The starting design is a 123-residue nanobody that finds no confident position on its target, a Wadjet protein JetD C-terminal domain-containing protein from Haemophilus. The structures and outcomes described here are computational predictions, plausible but not verified by measurement.

Target: MLGAGYGWQALAEAKWLNQCEIYYWGNLDTHGFAILDRLRRHFPHTISFLMDEETLLNYPYFWSKESKPKIENLTLLTEDELQLYLALQYHQFGKNVRLEQEFIPFSVVKSAIEKMTNSKNQEKK

Starting nanobody: QVQLQESGGGLVQAGDSLRLSCAASGRTSSKFHFGWFRQAPGKEREFVAASFKRESYADSVKGRFTISRNNAKNTVYLQMNSLKPEDTAVYYCVAIILEKRPGSSVYGYYLYWGQGTQVTVSS

A model of the two together, with the target as the first chain:
């Protein structure tokens, strides 16, 4: 995944990306969901992974604080994604809670990627 | 359009119990989710409890407060037991309606706040 410093507009003009499966993995915080929402403006088929409540709750030791949480209304999230975004916004798990993607064990990330590449169905779990 | 009406606030002594109610009127939906927030004088509004996907509670009230709802009346309740002076605040009901955008798997939402009900706990 290209970093936040690259313009998504240039990627959106690459029409071949509309023919590919696109997976997104970002920080579990309000900014991570805002990036997902923006990415879906250009690639509506984008699928998030390891950005769910189970993942957040599995690593409470690594929770930290998001310095400037997003407050905007996001409109391109699935029901589960939106529920977690709202829970983060309204401090259901504590004020400004975040889980940075770097603290998720590599073995978990590898397993999630393997499951997606071995499955022809882009299922959400 | 949705309106929320809270009731059940008042003045009580430490150790007492209170039950807050919040009734939703107007448009109803199976995606209607409720929560409770509170704001003490000079402090930020803080989360208390929600009945969203599951029941959840702020650490400061866990074990003492219980959220429940009556779907037939579109009413949510907050049972507050073992009240402490630090629970003194204006308590706000919030309701969230999730709506699926037509022809897609993505959702939007509408958020409604009540006017608040005062709870005062004296020592």
């Amino acid at each position: 995944m290209l970093g936040a410093g690259y313009g998504w507009q240039a990627l959106a003009e690459a029409k071949w990306l509309n023919q590919c499966e696109i997976y997104y993995w970002g920080n579990l915080d309000t900014h991570g969901f805002a990036i997902l929402d923006r990415l879906r403006r250009h690639f509506p088929h984008t699928i998030s992974f390891l950005m769910d409540e189970e993942t957040l709750l599995n690593y409470p030791y690594f929770w930290s604080k998001e310095s400037k949480p997003k407050i905007e209304n996001l409109t391109l999230l699935t029901e589960d994604e939106l529920q977690l975004y709202l829970a983060l916004q309204y401090h259901q798990f504590g004020k400004n809670v975040r889980l940075e993607q770097e603290f998720i064990p590599f073995s978990v990330v590898k397993s999630a990627i393997e499951k997606m590449t071995n499955s022809k169905n882009q299922e959400k779990k | 359009q949705v309106q929320l009406q809270e009731s059940g606030g008042g003045l009580v002594q430490a150790g007492d119990s209170l039950r807050l109610s919040c009734a939703a009127s107007g448009r109803t939906s199976s995606k209607f989710h409720f929560g409770w927030f509170r704001q003490a004088p000079g402090k930020e509004r803080e989360f208390v409890a929600a009945s969203f996907k599951r029941e959840s509670y702020a650490d400061s009230v866990k074990g003492r407060f219980t959220i429940s709802r009556n779907n037939a009346k579109n009413t949510v309740y907050l049972q507050m037991n073992s009240l402490k002076p630090e629970d003194t605040a204006v308590y706000y009901c919030v309701a969230i309606i999730l709506e699926k955008r037509p022809g897609s798997s993505v959702y939007g939402y509408y958020l409604y706040w009540g006017q608040g009900t005062q709870v005062t706990v004296s020592s």

Numbering is sequential along each chain, not by an antibody scheme. Every change is to the nanobody.

## Mutant 1

H33→Y/F52→M alters CDR1 and CDR2, where neither old residue has reliable contacts. The calculation favors the pair, which becomes the running best. Y33 hydrogen-bonds to and packs against target E79, while M52 rests on target Q83. Either may help anchor the nanobody on this helix.

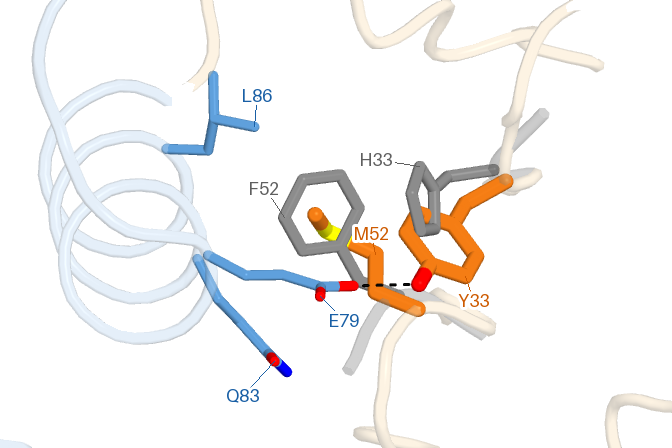
H33→Y/F52→M near target E79, Q83 and L86 (blue), with old side chains (gray) overlaid on the new pose (orange). Dashes in these pictures mark polar contacts in a single prediction; the discussion ignores those that don't recur across predictions.

## Mutant 2

Y33→Q/R54→P/Y109→M replaces the tyrosine on target E79, a CDR2 salt bridge to target E53, and a CDR3 ring against target N73, L82 and L86. This is predicted to be very harmful. The pose becomes uncertain, and any of the substitutions could be responsible.

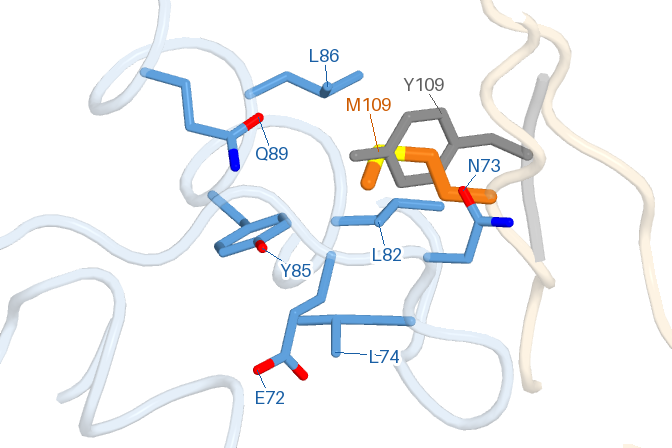
Y109→M near target N73, L82 and L86.

## Mutant 3

S56→R/Y109→T changes a CDR2 serine hydrogen-bonded to target Q92, along with the tyrosine on target N73, L82 and L86. The calculation strongly disfavors it. No reliable placement remains. Threonine may cover the leucines poorly, though arginine could also contribute.

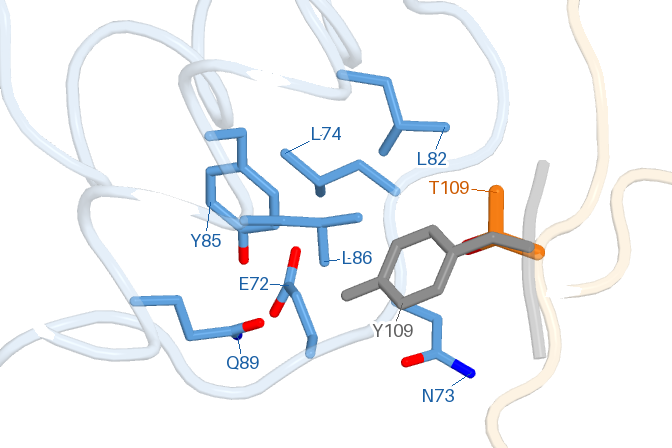
Y109→T, overlaid on the earlier pose, near target N73, L82 and L86.

## Mutant 4

Y110→S shrinks a CDR3 residue with no consistent target contact. The change is predicted to be helpful and is carried forward. Serine makes no lasting contact either, so the contacts do not explain the gain.

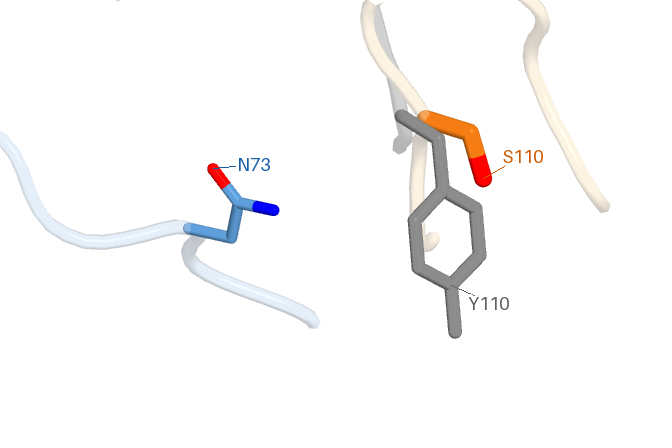
Y110→S near target N73.

## Mutant 5

I96→K/Y109→S changes CDR3 residues that both touch target L86, with Y109 also on target N73 and L82. The pair is disfavored by the calculation. K96 lies against target L86 and Y90 and hydrogen-bonds to Q89. S109 keeps target L82 and bonds to the L74 backbone. Nearby contacts shift, and nanobody K53 loses its salt bridge to target D80. The new polar bonds may not repay the lost bridge and hydrophobic cover.

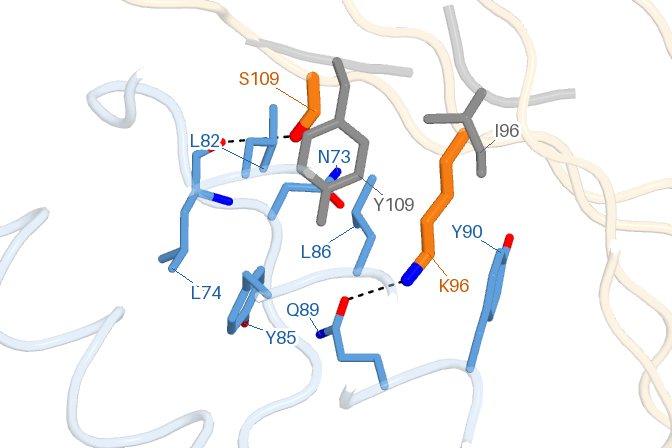
I96→K/Y109→S near target L74, L82, L86, Q89 and Y90.

## Mutant 6

Y109→P alone replaces the residue that packs on target N73, L82 and L86. It is predicted to be severely harmful. The nanobody has no dependable pose, plausibly because proline lacks the broad ring and constrains the loop.

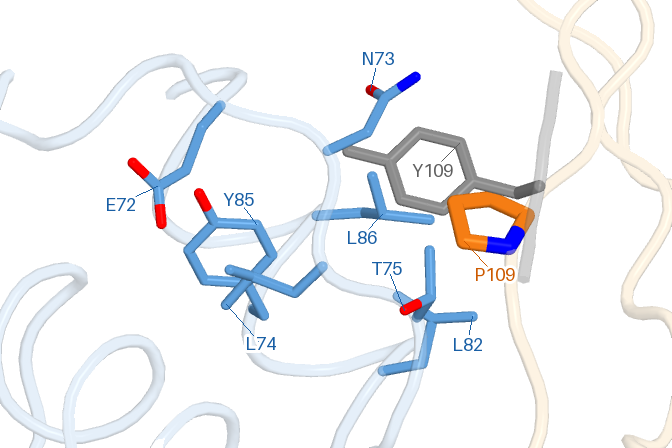
Y109→P near target N73, L82 and L86.

## Mutant 7

S105→K lengthens a CDR3 residue that only grazes target L77, T78 and E79. The change is predicted to be harmless but is not kept. Lysine stays just as peripheral, forming no salt bridge with the nearby acid.

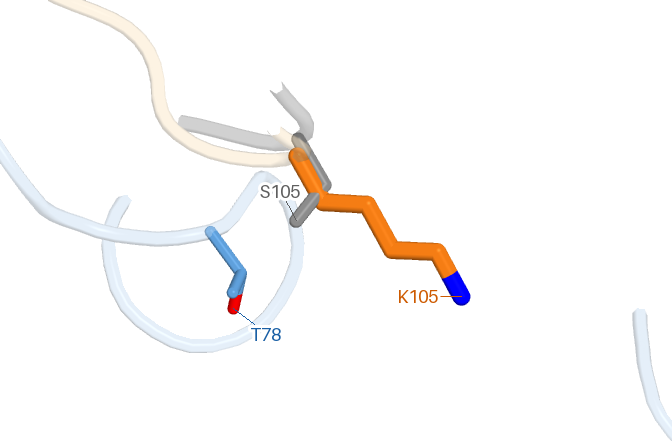
S105→K near target T78.

## Mutant 8

S105→N/V106→Y changes that serine and the adjacent valine, which rests on target L76 and L77. Favored by the calculation, this becomes the running best. N105 remains marginal. Y106 keeps the leucines, extends to target R40 and T78, and hydrogen-bonds to R40 and the P44 backbone. Its wider reach is a plausible explanation, though the changes are not tested separately.

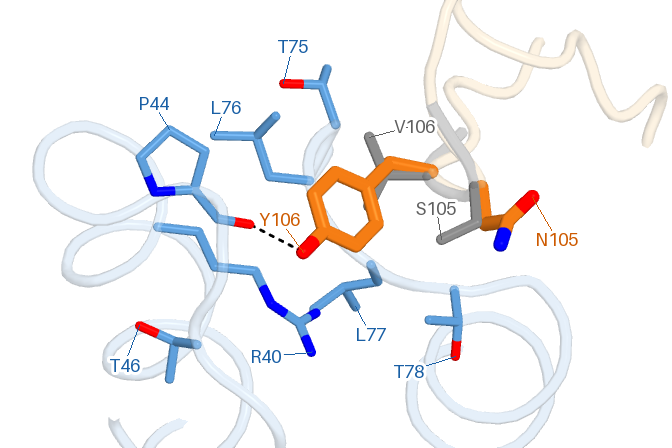
S105→N/V106→Y near target R40, P44, L76, L77 and T78.

## Mutant 9

I96→V trims the side chain lying against target L86. The calculation is essentially indifferent, and I96 stays. Valine only brushes L86, suggesting that close packing here is not critical.

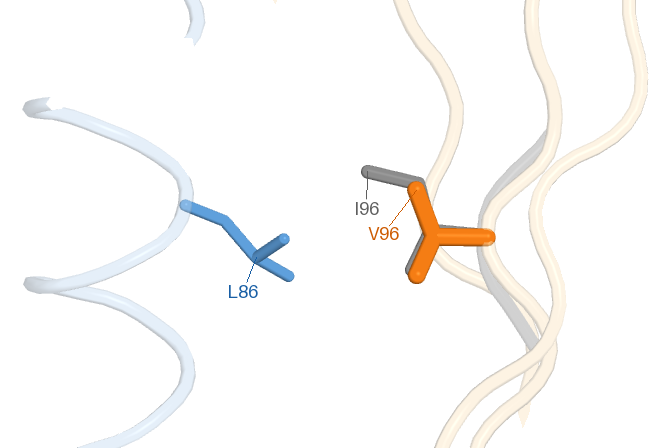
I96→V near target L86.

## Mutant 10

Y107→H/G108→D alters adjacent CDR3 residues. Y107 packs on target E79 and shares a backbone hydrogen bond with target L77, while G108 skims target L74, T75 and L82. The pair is predicted to be very harmful. H107 keeps both interactions, and D108 only grazes T75. A smaller ring or a charge near the leucines could be costly, but the contacts do not settle it.

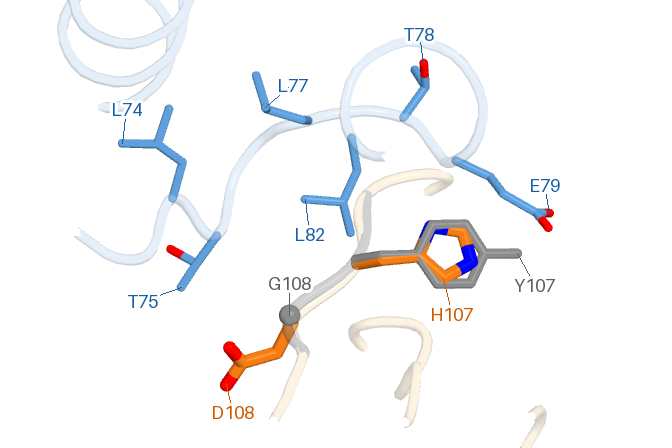
Y107→H/G108→D near target L74, T75, L77, E79 and L82.

## Mutant 11

K100→R swaps basic residues at a CDR3 position without a steady partner. It is predicted to be harmless, with no gain, and is set aside. Arginine also stays clear of the target.

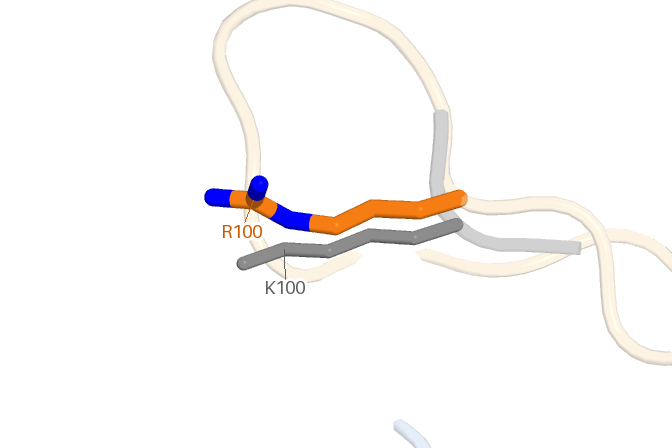
K100→R, with no target residue close enough to draw.

## Mutant 12

S56→T/Y107→E changes the residues on target Q92 and on target L77 and E79, respectively. The calculation disfavors this heavily. T56 touches Q92 without the hydrogen bond. E107 keeps its backbone bond but puts negative charge beside E79, and nanobody L98 loses contact with that acid. Repulsion may add to the cost of removing tyrosine.

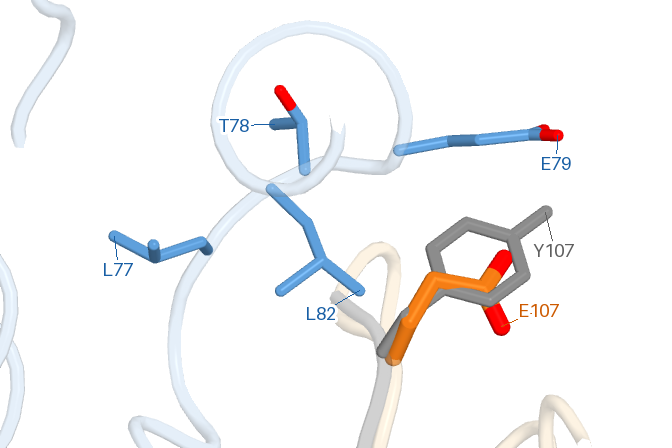
Y107→E near target L77 and E79.

## Mutant 13

K53→P/Y107→A replaces the tyrosine on target L77 and E79, plus a CDR2 lysine with a salt bridge to target D80 and a backbone bond to target Q83. The result is predicted to be highly harmful. A107 retains its contacts, but P53 merely grazes Q83. Despite new contacts elsewhere, nanobody Y33 loses its bond to E79 and nanobody E44 its bridge to target K95, suggesting a broadly disturbed interface.

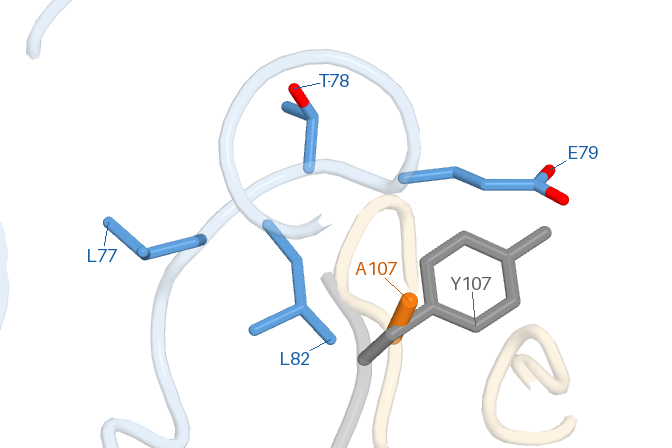
Y107→A near target L77 and E79.

## Mutant 14

R101→H/Y106→L changes a CDR3 arginine on target T75 and L76, and the tyrosine bonded to target R40 and P44. This is predicted to be harmless overall and is not kept. L106 preserves the packing without the hydrogen bonds, while H101 touches L76 and bonds to the T75 backbone. Packing may be what counts at 106, unless histidine offsets a loss.

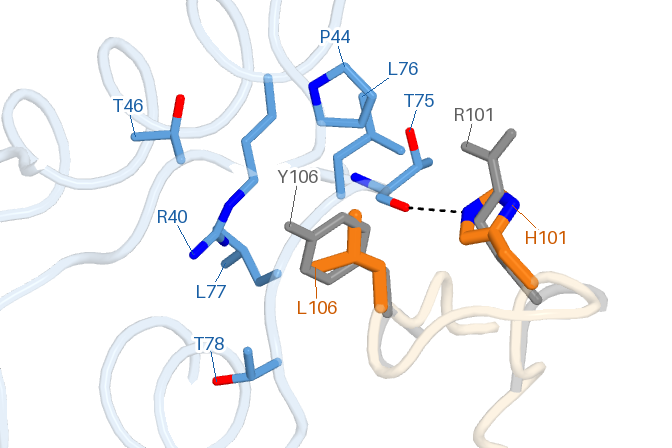
R101→H/Y106→L near target R40, P44, T75 and L76.

## Mutant 15

K31→R/S104→T/L111→T changes a CDR1 lysine salt-bridged to target E79, a CDR3 serine without steady contacts, and a CDR3 leucine on target Y90. The calculation favors the combination, making it the running best. R31 keeps the bridge and adds packing on E79, T104 stays unengaged, and T111 only skims Y90. Arginine's broad charged end may help, but its share is not isolated.

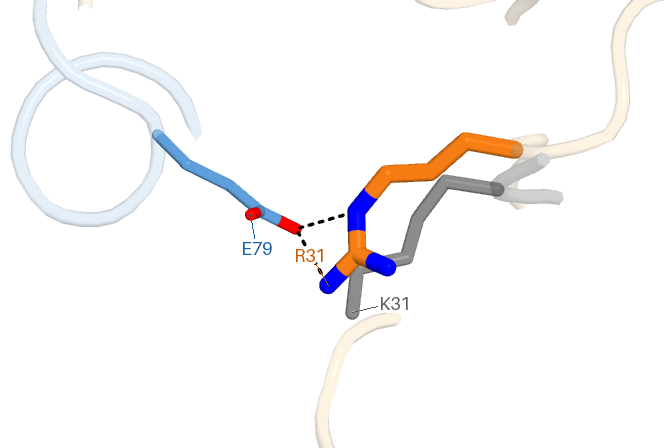
K31→R near target E79.

## Mutant 16

M52→H/Y107→R replaces the methionine on target Q83 and the tyrosine on target L77 and E79. It is strongly disfavored by the calculation. H52 leaves Q83 and just brushes target Q92, and nanobody K53 stops packing on E79. R107 keeps the old contacts but gains no salt bridge, so opposite charge may be no substitute for the ring.

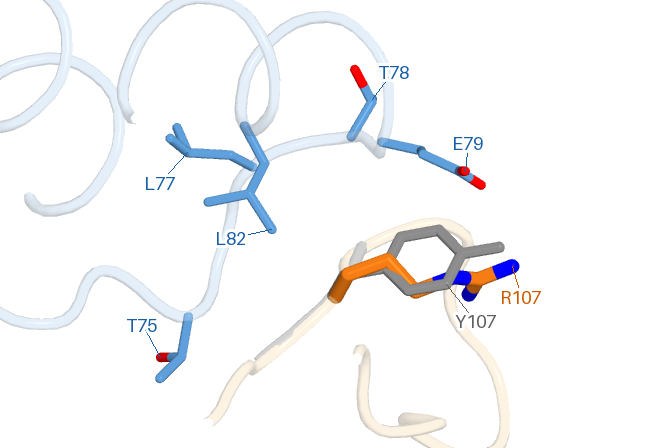
Y107→R near target L77 and E79.

## Mutant 17

S56→F puts a ring in place of the serine hydrogen-bonded to target Q92. The change is predicted to be harmless, and the running best stands. F56 packs on target E53, Q83 and F93. Nanobody M52 gains target L86, and nanobody K53 a backbone bond to Q83. These additions may balance the lost bond.

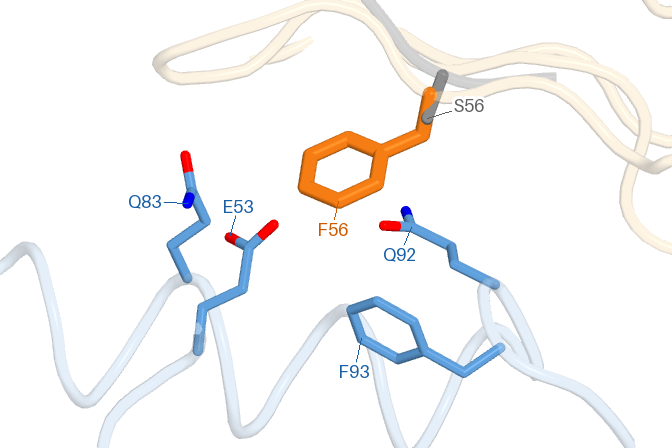
S56→F near target E53, Q83, Q92 and F93.

## The overall best

Mutant 15 is the best design, carrying K31→R/H33→Y/F52→M/S104→T/S105→N/V106→Y/Y110→S/L111→T. The calculation greatly favors it over the start, with moderate confidence in its interface.

Final nanobody: QVQLQESGGGLVQAGDSLRLSCAASGRTSSRFYFGWFRQAPGKEREFVAASMKRESYADSVKGRFTISRNNAKNTVYLQMNSLKPEDTAVYYCVAIILEKRPGTNYYGYSTYWGQGTQVTVSS

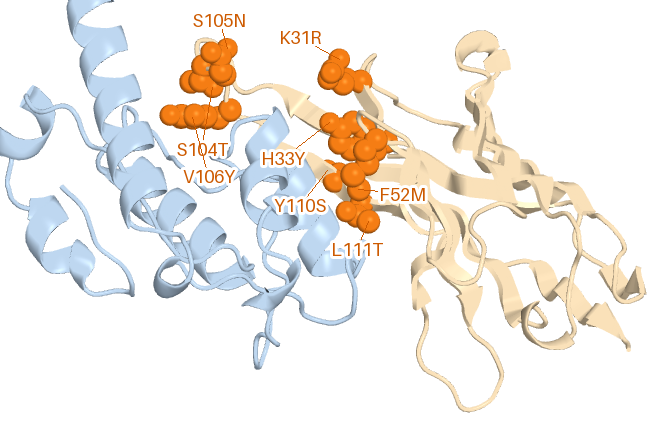
The final complex, with the target pale blue, the nanobody pale orange and the changed side chains as orange spheres.

## What this target wants

The predictions favor basic and aromatic side chains around the target's acidic helix. Nanobody R31, Y33, K53, L98 and Y107 surround target E79, with M52 on target Q83. Nanobody K53 and R54 bridge to target D80 and E53. In the framework, F37, F47 and E44 meet target Y90, Q92 and K95, respectively.

In CDR3, the predictions favor tyrosine at 109 over target L82 and L86, tyrosine at 107 along target L77 and E79, and a bulky residue such as tyrosine or leucine at 106. Every mutant replacing Y107 or Y109 is disfavored, although only Y109→P is tested alone. Nanobody positions 56, 96, 100 and 105 tolerate some variation, and serine is preferred to tyrosine at 110.

The predictions argue against proline at 109 and, less directly, against acids beside target E79 or giving up the salt bridge to target D80.